The target is a biotin/lipoyl attachment domain-containing protein.

Target sequence: MEKTAIPLPTLRAVARKMQTAGLSHLALGGKAWSVKMTFAAVPPCVPHADPDRPIVTRPIGAPMPGTLRLRHPLNQQDFVQPGQVVKPDEVLALVQVGPLYLPVTSPVNGTVKTVVIRDGSPVEYDEEIMIIHEDNLA

Starting nanobody, numbered sequentially along the chain: QLQLVESGGGLVQAGGSMRLSCAASGSSSYFVTGWHRQAPGKQRELVAAIDSRGTAYDDSVKGRFTISRDNTKNTVYLQMNSLKVEDTAVYYCARTDHGRIMEIYWGQGTQVTVSS

Co-folded model of the target and the binder:
Amino acid sequence: MEKTAIPLPTLRAVARKMQTAGLSHLALGGKAWSVKMTFAAVPPCVPHADPDRPIVTRPIGAPMPGTLRLRHPLNQQDFVQPGQVVKPDEVLALVQVGPLYLPVTSPVNGTVKTVVIRDGSPVEYDEEIMIIHEDNLA
Amino acid sequence: QLQLVESGGGLVQAGGSMRLSCAASGSSSYFVTGWHRQAPGKQRELVAAIDSRGTAYDDSVKGRFTISRDNTKNTVYLQMNSLKVEDTAVYYCARTDHGRIMEIYWGQGTQVTVSS
């Protein structure tokens, strides 16, 4: 079993080749082993499907470890919700560290696409909190 | 730095009215200011809050309490009408400042007692 396993450096090189060649699926095999690699597939039913069409997204990461607060502690209102338009420096959430709250702000104009982490959850440095669809007009 | 001074509490009969004030030393009209209360044996709870976007009220006080601010005096008010015995609590003013790191500043609390 171990003697027939594909080495990790070789597998990494194959994955890199798949990326540059635009392949989404590759299967390799021998008598005693097989490997399948799959990149995320583009939905085939989209009439104007373009697997390379970019979605301008901006992941927002936690500025330090702590407890995520999606609602303001004094009024209990969400800072933002999915679908909300945001501006640079607008507060999206807080990271609580003991008695202190560190604002998480938007770096861009855009729209909140999704909130990845629940209120009250622990977060690590640069852990993805939410995703913003960036507005390129400014 | 930021200091909060609460005033206006005391004893009032049910159905009466009372106005609480929270004066802050120093800065910006863009801070979130809130009134919270703690009744005996209960946890502190939100009553009302105000910021640049508007106001928020707990359901138990909607229509009876009104939060307002006077930016020239850096003061936030809580007008309490149609008071009930259940409104008896220590009322705390709380405020956040605006900065890279936010901290909550609490007042000392003022007792409101509603007698039947």

Every structure and every change in binding described here comes from computation, with nothing measured in the laboratory.

The first mutant carries R100V in the binder's CDR3, where the arginine only grazes target L102 and P103. The predicted effect is neutral. The valine rests against target Q19, and binder I101 picks up target A15, but these contacts bring no clear benefit. The starting sequence remains the working design.

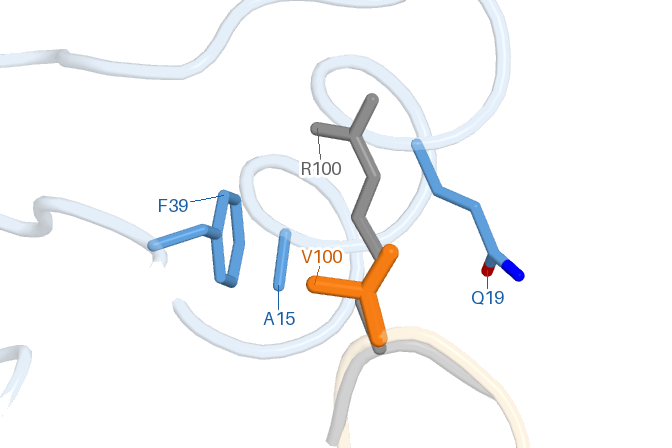
R100V near target A15, Q19 and F39, with the old binder overlaid on the new pose (old side chain gray, new one orange, target residues blue). Each close-up shows one of several predicted models, with close polar atoms joined by dashes; a bond that most other predictions lack is treated as absent in the text.

Next door, I101V shortens a CDR3 isoleucine that lies against target L100. The modelled interface is essentially unchanged. Valine keeps the same contact, which suggests that the extra methyl group of isoleucine does little in this setting. The mutation is not kept.

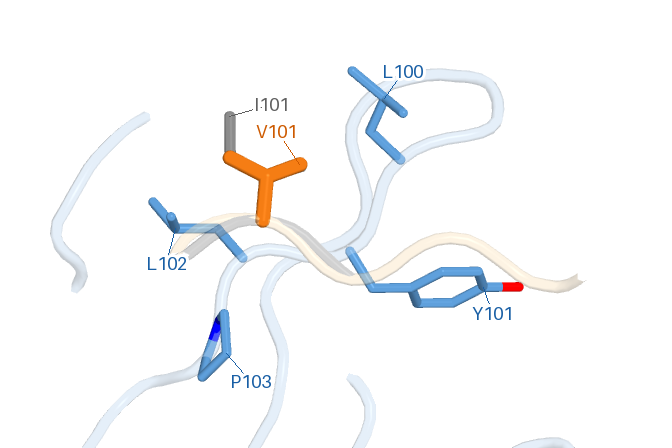
I101V beside target L100, Y101, L102 and P103.

I101M replaces that same isoleucine, the partner of target L100, with a longer, unbranched side chain. By the model, this mutant is about as likely to bind as the working design. Methionine reaches target Y101 and L102 as well as L100, though the cost of ordering a flexible chain may cancel the gain. Isoleucine stays.

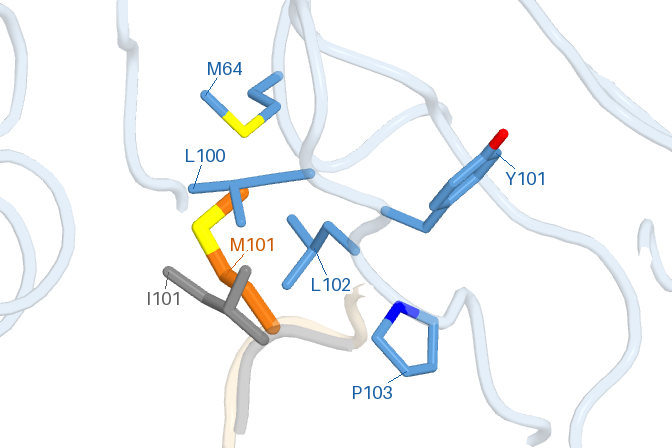
I101M with target M64 and L100 to P103, the old binder superimposed on the new pose.

The next mutant combines A56T in CDR2 with R100Y in CDR3. The alanine makes only glancing contact with target N75 and Q77, as does the arginine with target L102 and P103. Together, the mutations are predicted to stabilize the complex greatly, and both enter the working design.

Binder T56 remains at the fringe, whereas Y100 settles against target A15, M18, Q19 and F39. It also hydrogen bonds to the backbone of target L23 and, through its own backbone, to Q19. Elsewhere, binder D51 gains a hydrogen bond to target N75, binder D97 a salt bridge to target R16, and binder I101 a contact with target A15. An aromatic ring tipped with a hydroxyl plausibly suits this partly nonpolar, partly polar patch, but this mutant alone cannot divide the credit between its mutations.

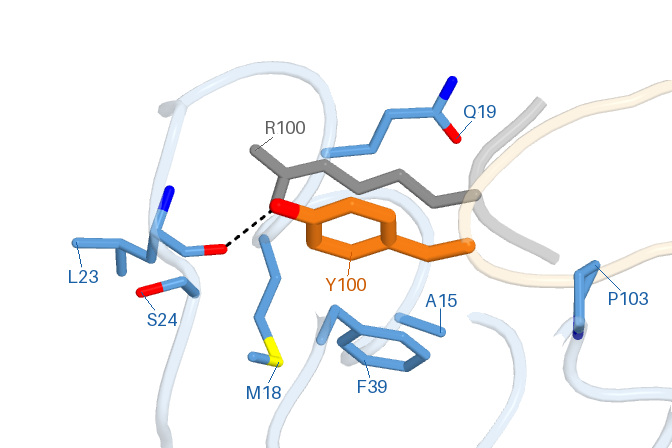
R100Y among target A15, M18, Q19, L23 and F39, with the old binder overlaid on the new pose.

I104Y puts an aromatic ring in place of a CDR3 isoleucine that nestles against target P73, L74 and Y101. The predicted effect is strongly negative, and the mutation is dropped. No reliable bound arrangement emerges, so there are no new contacts to interpret. Tyrosine may simply be too bulky for the space.

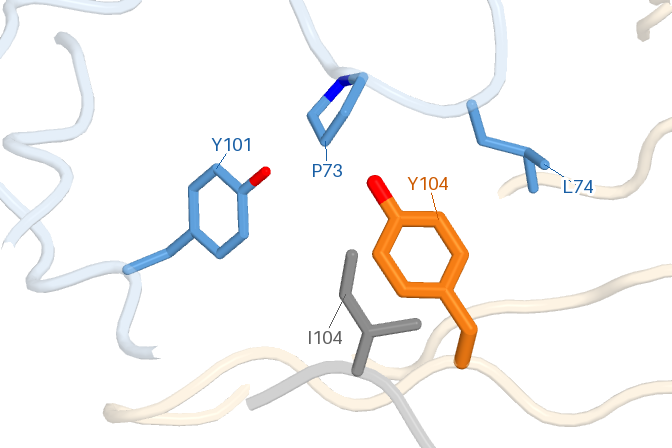
I104Y alongside target P73, L74 and Y101.

I101M is now tested in the updated working design, where the isoleucine touches target A15, R16, L100 and L102. The modelled interface deteriorates sharply. Methionine holds target L100 and L102 but lets go of the helix bearing A15 and R16. Binder D97 loses its salt bridge, and binder Y100 loses both its contact with target M18 and its backbone bond to Q19. A mutation that was harmless earlier is thus rejected here, probably because isoleucine now helps seat the loop between helix and strand.

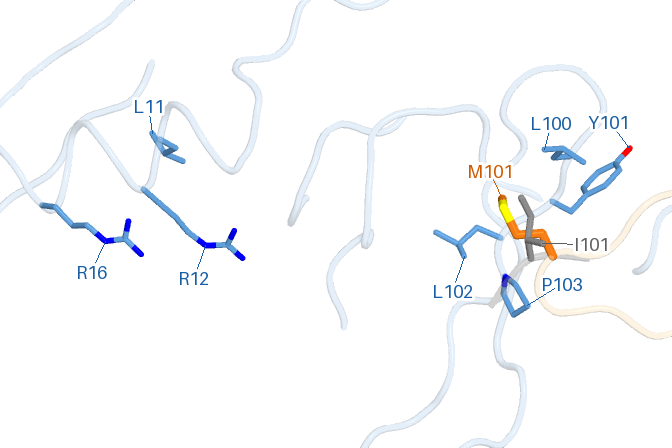
I101M amid target R12, R16, L100 and L102.

With I101W, a much larger side chain replaces the isoleucine spanning target A15, R16, L100 and L102. This mutant is less likely to bind, by the model, and is set aside. Tryptophan spreads over target M64, V97 and L100 to L102, and binder Y100 also reaches target L102. However, the helix contacts that vanished with methionine vanish again, suggesting that packing elsewhere is no substitute for them.

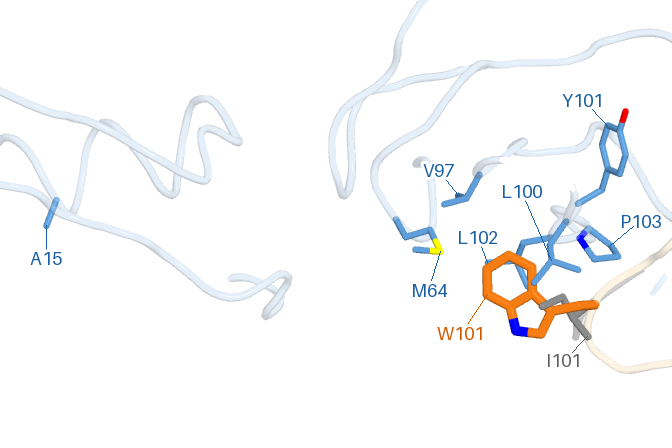
I101W with target A15, M64, V97 and L100 to P103.

T96D introduces a charge at a CDR3 threonine that hydrogen bonds to target H72 and leans on both H72 and L74. The modelled interface improves, and the working design takes up the mutation. Aspartate keeps the bond and the contact with target H72 while giving up L74, and binder F31 in CDR1 comes to touch target V91. A carboxylate may be a better partner for the histidine than a hydroxyl, especially if the ring carries some positive charge.

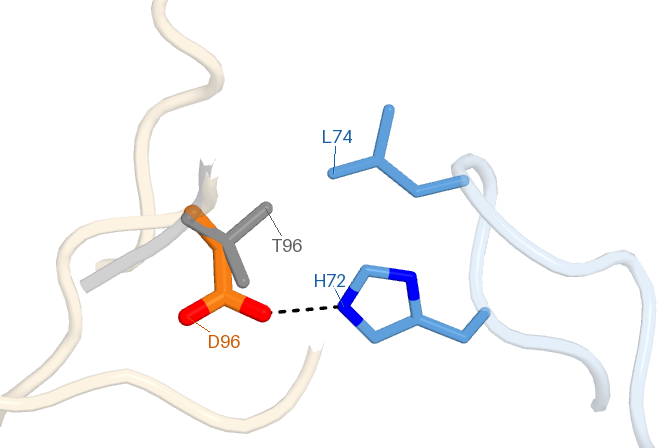
T96D next to target H72 and L74.

I104G removes the binder side chain that meets target P73, L74 and Y101. It is predicted to destabilize the complex severely and is discarded. Glycine makes no lasting contact, and the binder shifts. Its F31 moves from target V91 to H72 and F79, its D97 pairs with target R12, and its Y100 loses target M18 and the backbone bond to Q19. Taken with the tyrosine result, this points to a need for a medium-sized hydrophobic residue at binder position 104.

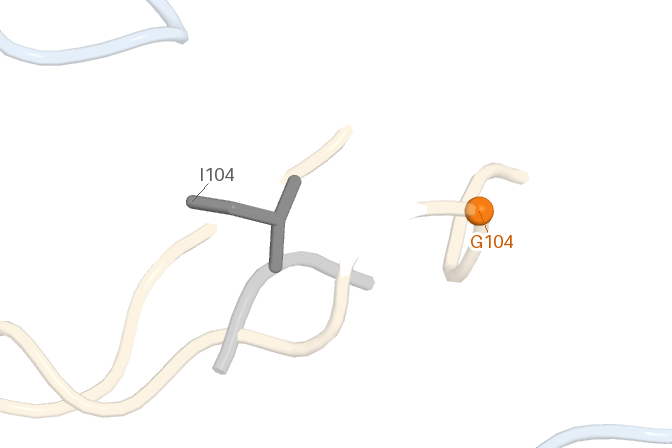
I104G, with the old binder overlaid on the new pose and no target residue near enough to draw.

Y100N exchanges the binder's tyrosine for a small amide. The tyrosine sits against target M18, Q19, L23 and F39, with hydrogen bonds to Q19 and L23. The predicted effect is negative, so tyrosine is retained. Asparagine merely brushes target L102 and P103, binder I101 loses target A15 and L102, and binder E103 loses a salt bridge to target R12. This single mutation shows that the tyrosine matters in its own right, probably by filling a site that arginine, valine and asparagine do not.

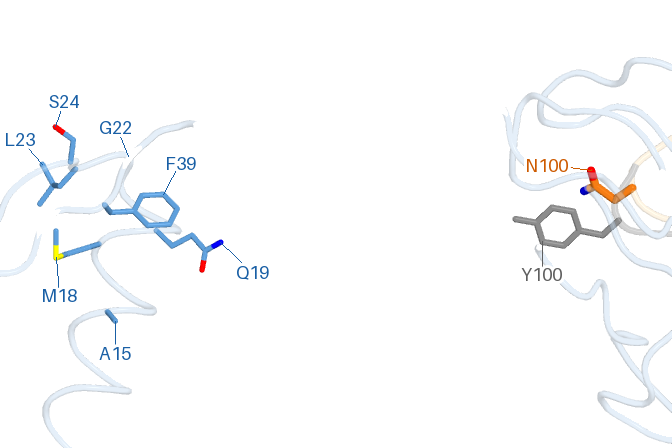
Y100N near target M18, Q19, L23 and F39.

In CDR2, A49F and T56H are made together. The alanine touches target N75, while the threonine at this stage hydrogen bonds to target Q77. The pair is predicted neither to stabilize nor to destabilize the complex appreciably. Phenylalanine still meets target N75, histidine finds no consistent partner, and binder F31 adds target H72. The mutations could each be neutral or could offset one another, and neither is carried forward.

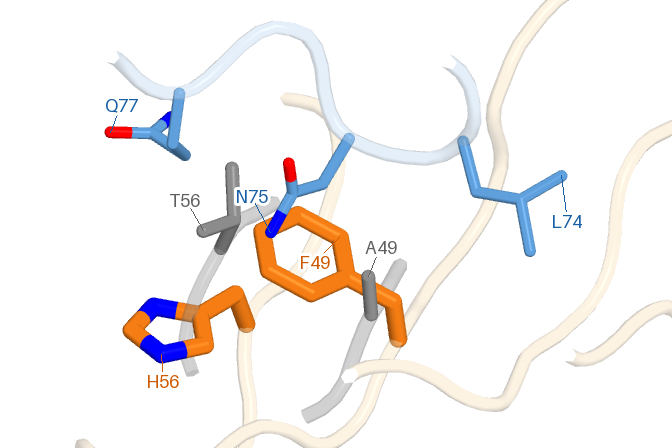
A49F and T56H beside target L74, N75 and Q77.

M102S alters a CDR3 methionine that contacts target H72, P73, L94, Y101 and P103 and forms a main-chain hydrogen bond with target Y101. By the model, the mutant is far less likely to bind, and it is rejected. Serine preserves the bond and contact with target Y101 but none of the other packing. Binder Y100 also loses its hydrogen bonds, and binder F31 leaves target V91. Backbone pairing appears insufficient without a hydrophobic side chain to anchor it.

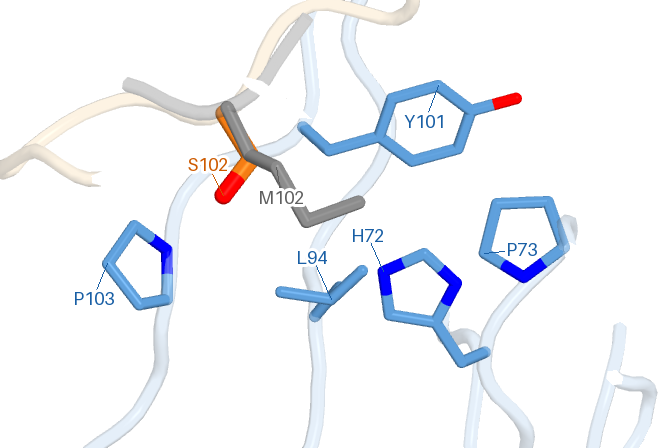
M102S among target H72, P73, L94, Y101 and P103.

D96S places a small hydroxyl where the binder's aspartate touches and hydrogen bonds to target H72. The modelled interface deteriorates, so aspartate stays. Serine still forms the hydrogen bond but no longer packs against the histidine, and binder Y100 loses its packing with target L23. Since threonine, serine and aspartate all make this bond, the advantage of aspartate probably lies in its charge or geometry.

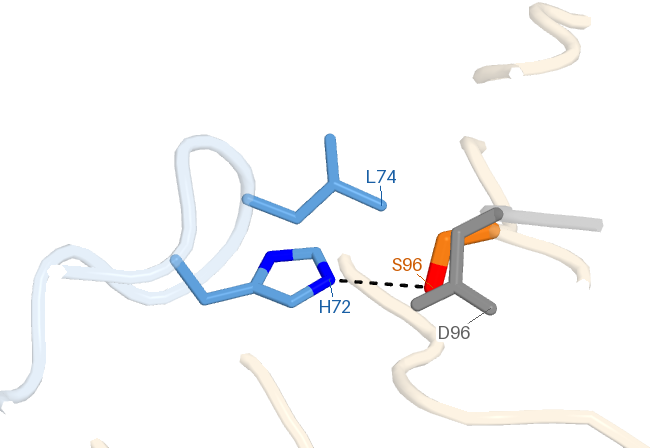
D96S with target H72 and L74.

M102D substitutes an acid for the binder methionine lodged among target H72, P73, L94, Y101 and P103. A large destabilization of the complex is predicted, and the working design keeps methionine. Aspartate forms a salt bridge with target R12 and still touches target Y101, but the main-chain bond is gone and the binder moves. Its F31 trades target V91 for H72 and F79, and its Y100 loses target M18 and the backbone bond to Q19. The new charge pair apparently cannot repay the lost hydrophobic packing.

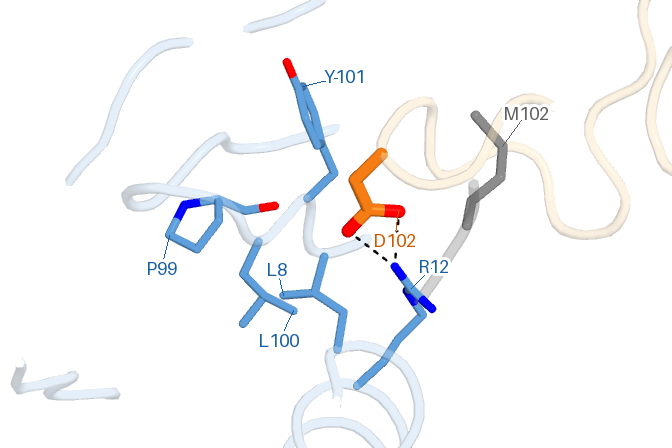
M102D near target L8, R12 and Y101, the old binder superimposed on the new pose.

At the end of CDR3, Y105E changes a tyrosine that only skims target R16. The predicted effect is negative, and the mutation is left out. Despite the nearby positive charge, glutamate makes no stable contact, while binder F31 loses its packing with target V91 and binder Y100 its packing with target L23. The tyrosine's own contacts do not explain the result, though it may help shape the loop.

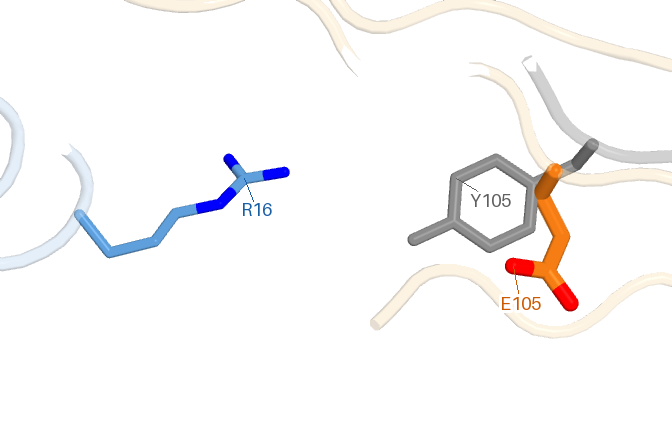
Y105E beside target R16.

H98F replaces a CDR3 histidine that has no persistent contact with the target. This mutant is more likely to bind, by the model, and becomes the working design. Phenylalanine lies against target V91 and P103, and binder F31 gains target H72 and F79. The nonpolar ring probably suits this valine and proline surface better than the more polar imidazole.

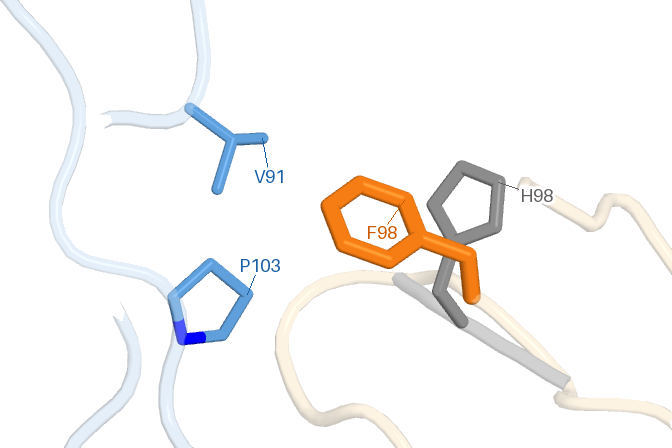
H98F with target V91 and P103.

D97S removes the CDR3 carboxylate that forms a salt bridge with target R16. The predicted effect is negligible, and the mutation is not adopted. Serine has no regular partner on the target, while binder R53 gains a hydrogen bond to the backbone of target F79. Either the salt bridge contributes little, as is common at exposed sites, or the new bond compensates.

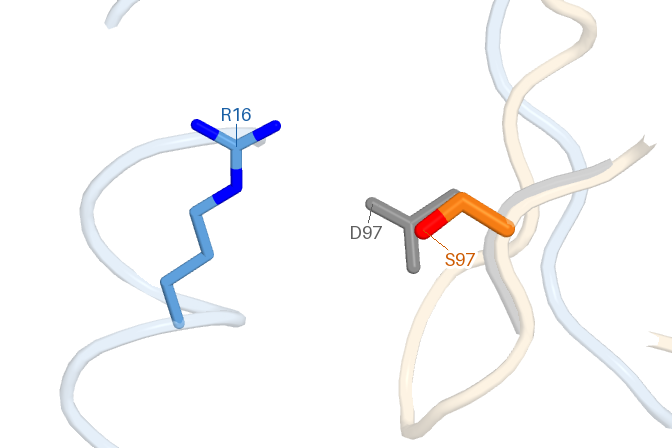
D97S next to target R16.

F98M puts a flexible chain in place of the binder ring that covers target V91 and P103. The modelled interface holds steady, so phenylalanine remains. Methionine touches the same residues, suggesting that hydrophobicity matters more here than aromaticity.

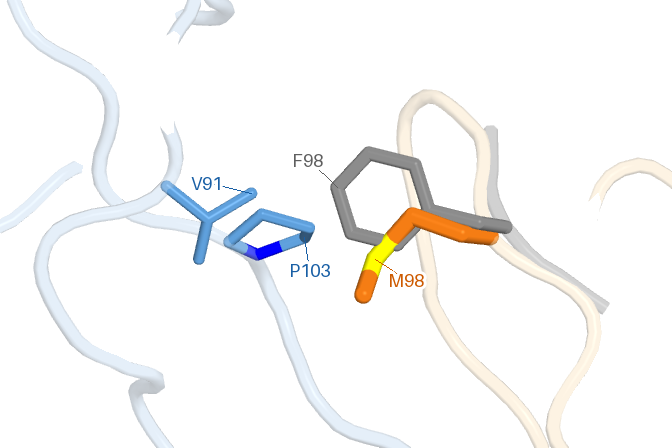
F98M alongside target V91 and P103.

The best design overall carries A56T, T96D, H98F and R100Y. Its interface is predicted with confidence, and by the model it is far more likely to bind than the starting nanobody.

Final sequence: QLQLVESGGGLVQAGGSMRLSCAASGSSSYFVTGWHRQAPGKQRELVAAIDSRGTTYDDSVKGRFTISRDNTKNTVYLQMNSLKVEDTAVYYCARDDFGYIMEIYWGQGTQVTVSS

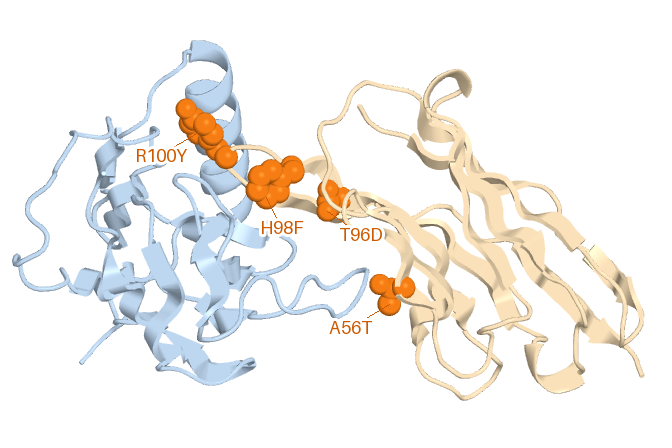
The whole final complex, with the target pale blue, the binder pale orange and the side chains that differ from the start as orange spheres.

Against this target, the predictions favor an interface carried mainly by hydrophobic side chains in CDR3. Binder position 100 does best with tyrosine, which packs against target M18, Q19, L23 and F39 and adds hydrogen bonds. With that tyrosine present, binder position 101 prefers isoleucine, linking the target's helix to its strand. Binder position 102 calls for methionine, which combines nonpolar packing with a backbone bond to target Y101, and position 104 calls for isoleucine against target P73, L74 and Y101. Binder V32, H36, A94 and W106 also gather around target L74, although their importance is untested.

Around this core, the model prefers aspartate at binder position 96, facing target H72, and phenylalanine or methionine at position 98, over target V91 and P103. Binder position 97 and the CDR2 positions 49 and 56 appear more tolerant. The changes to avoid in the binder are small polar or acidic residues at 102, glycine or tyrosine at 104, longer or bulkier residues at 101, loss of the tyrosine at 100, and glutamate at 105. New contacts, even salt bridges, are not predicted to pay off when they loosen the hold of CDR3 on the target's helix and strand.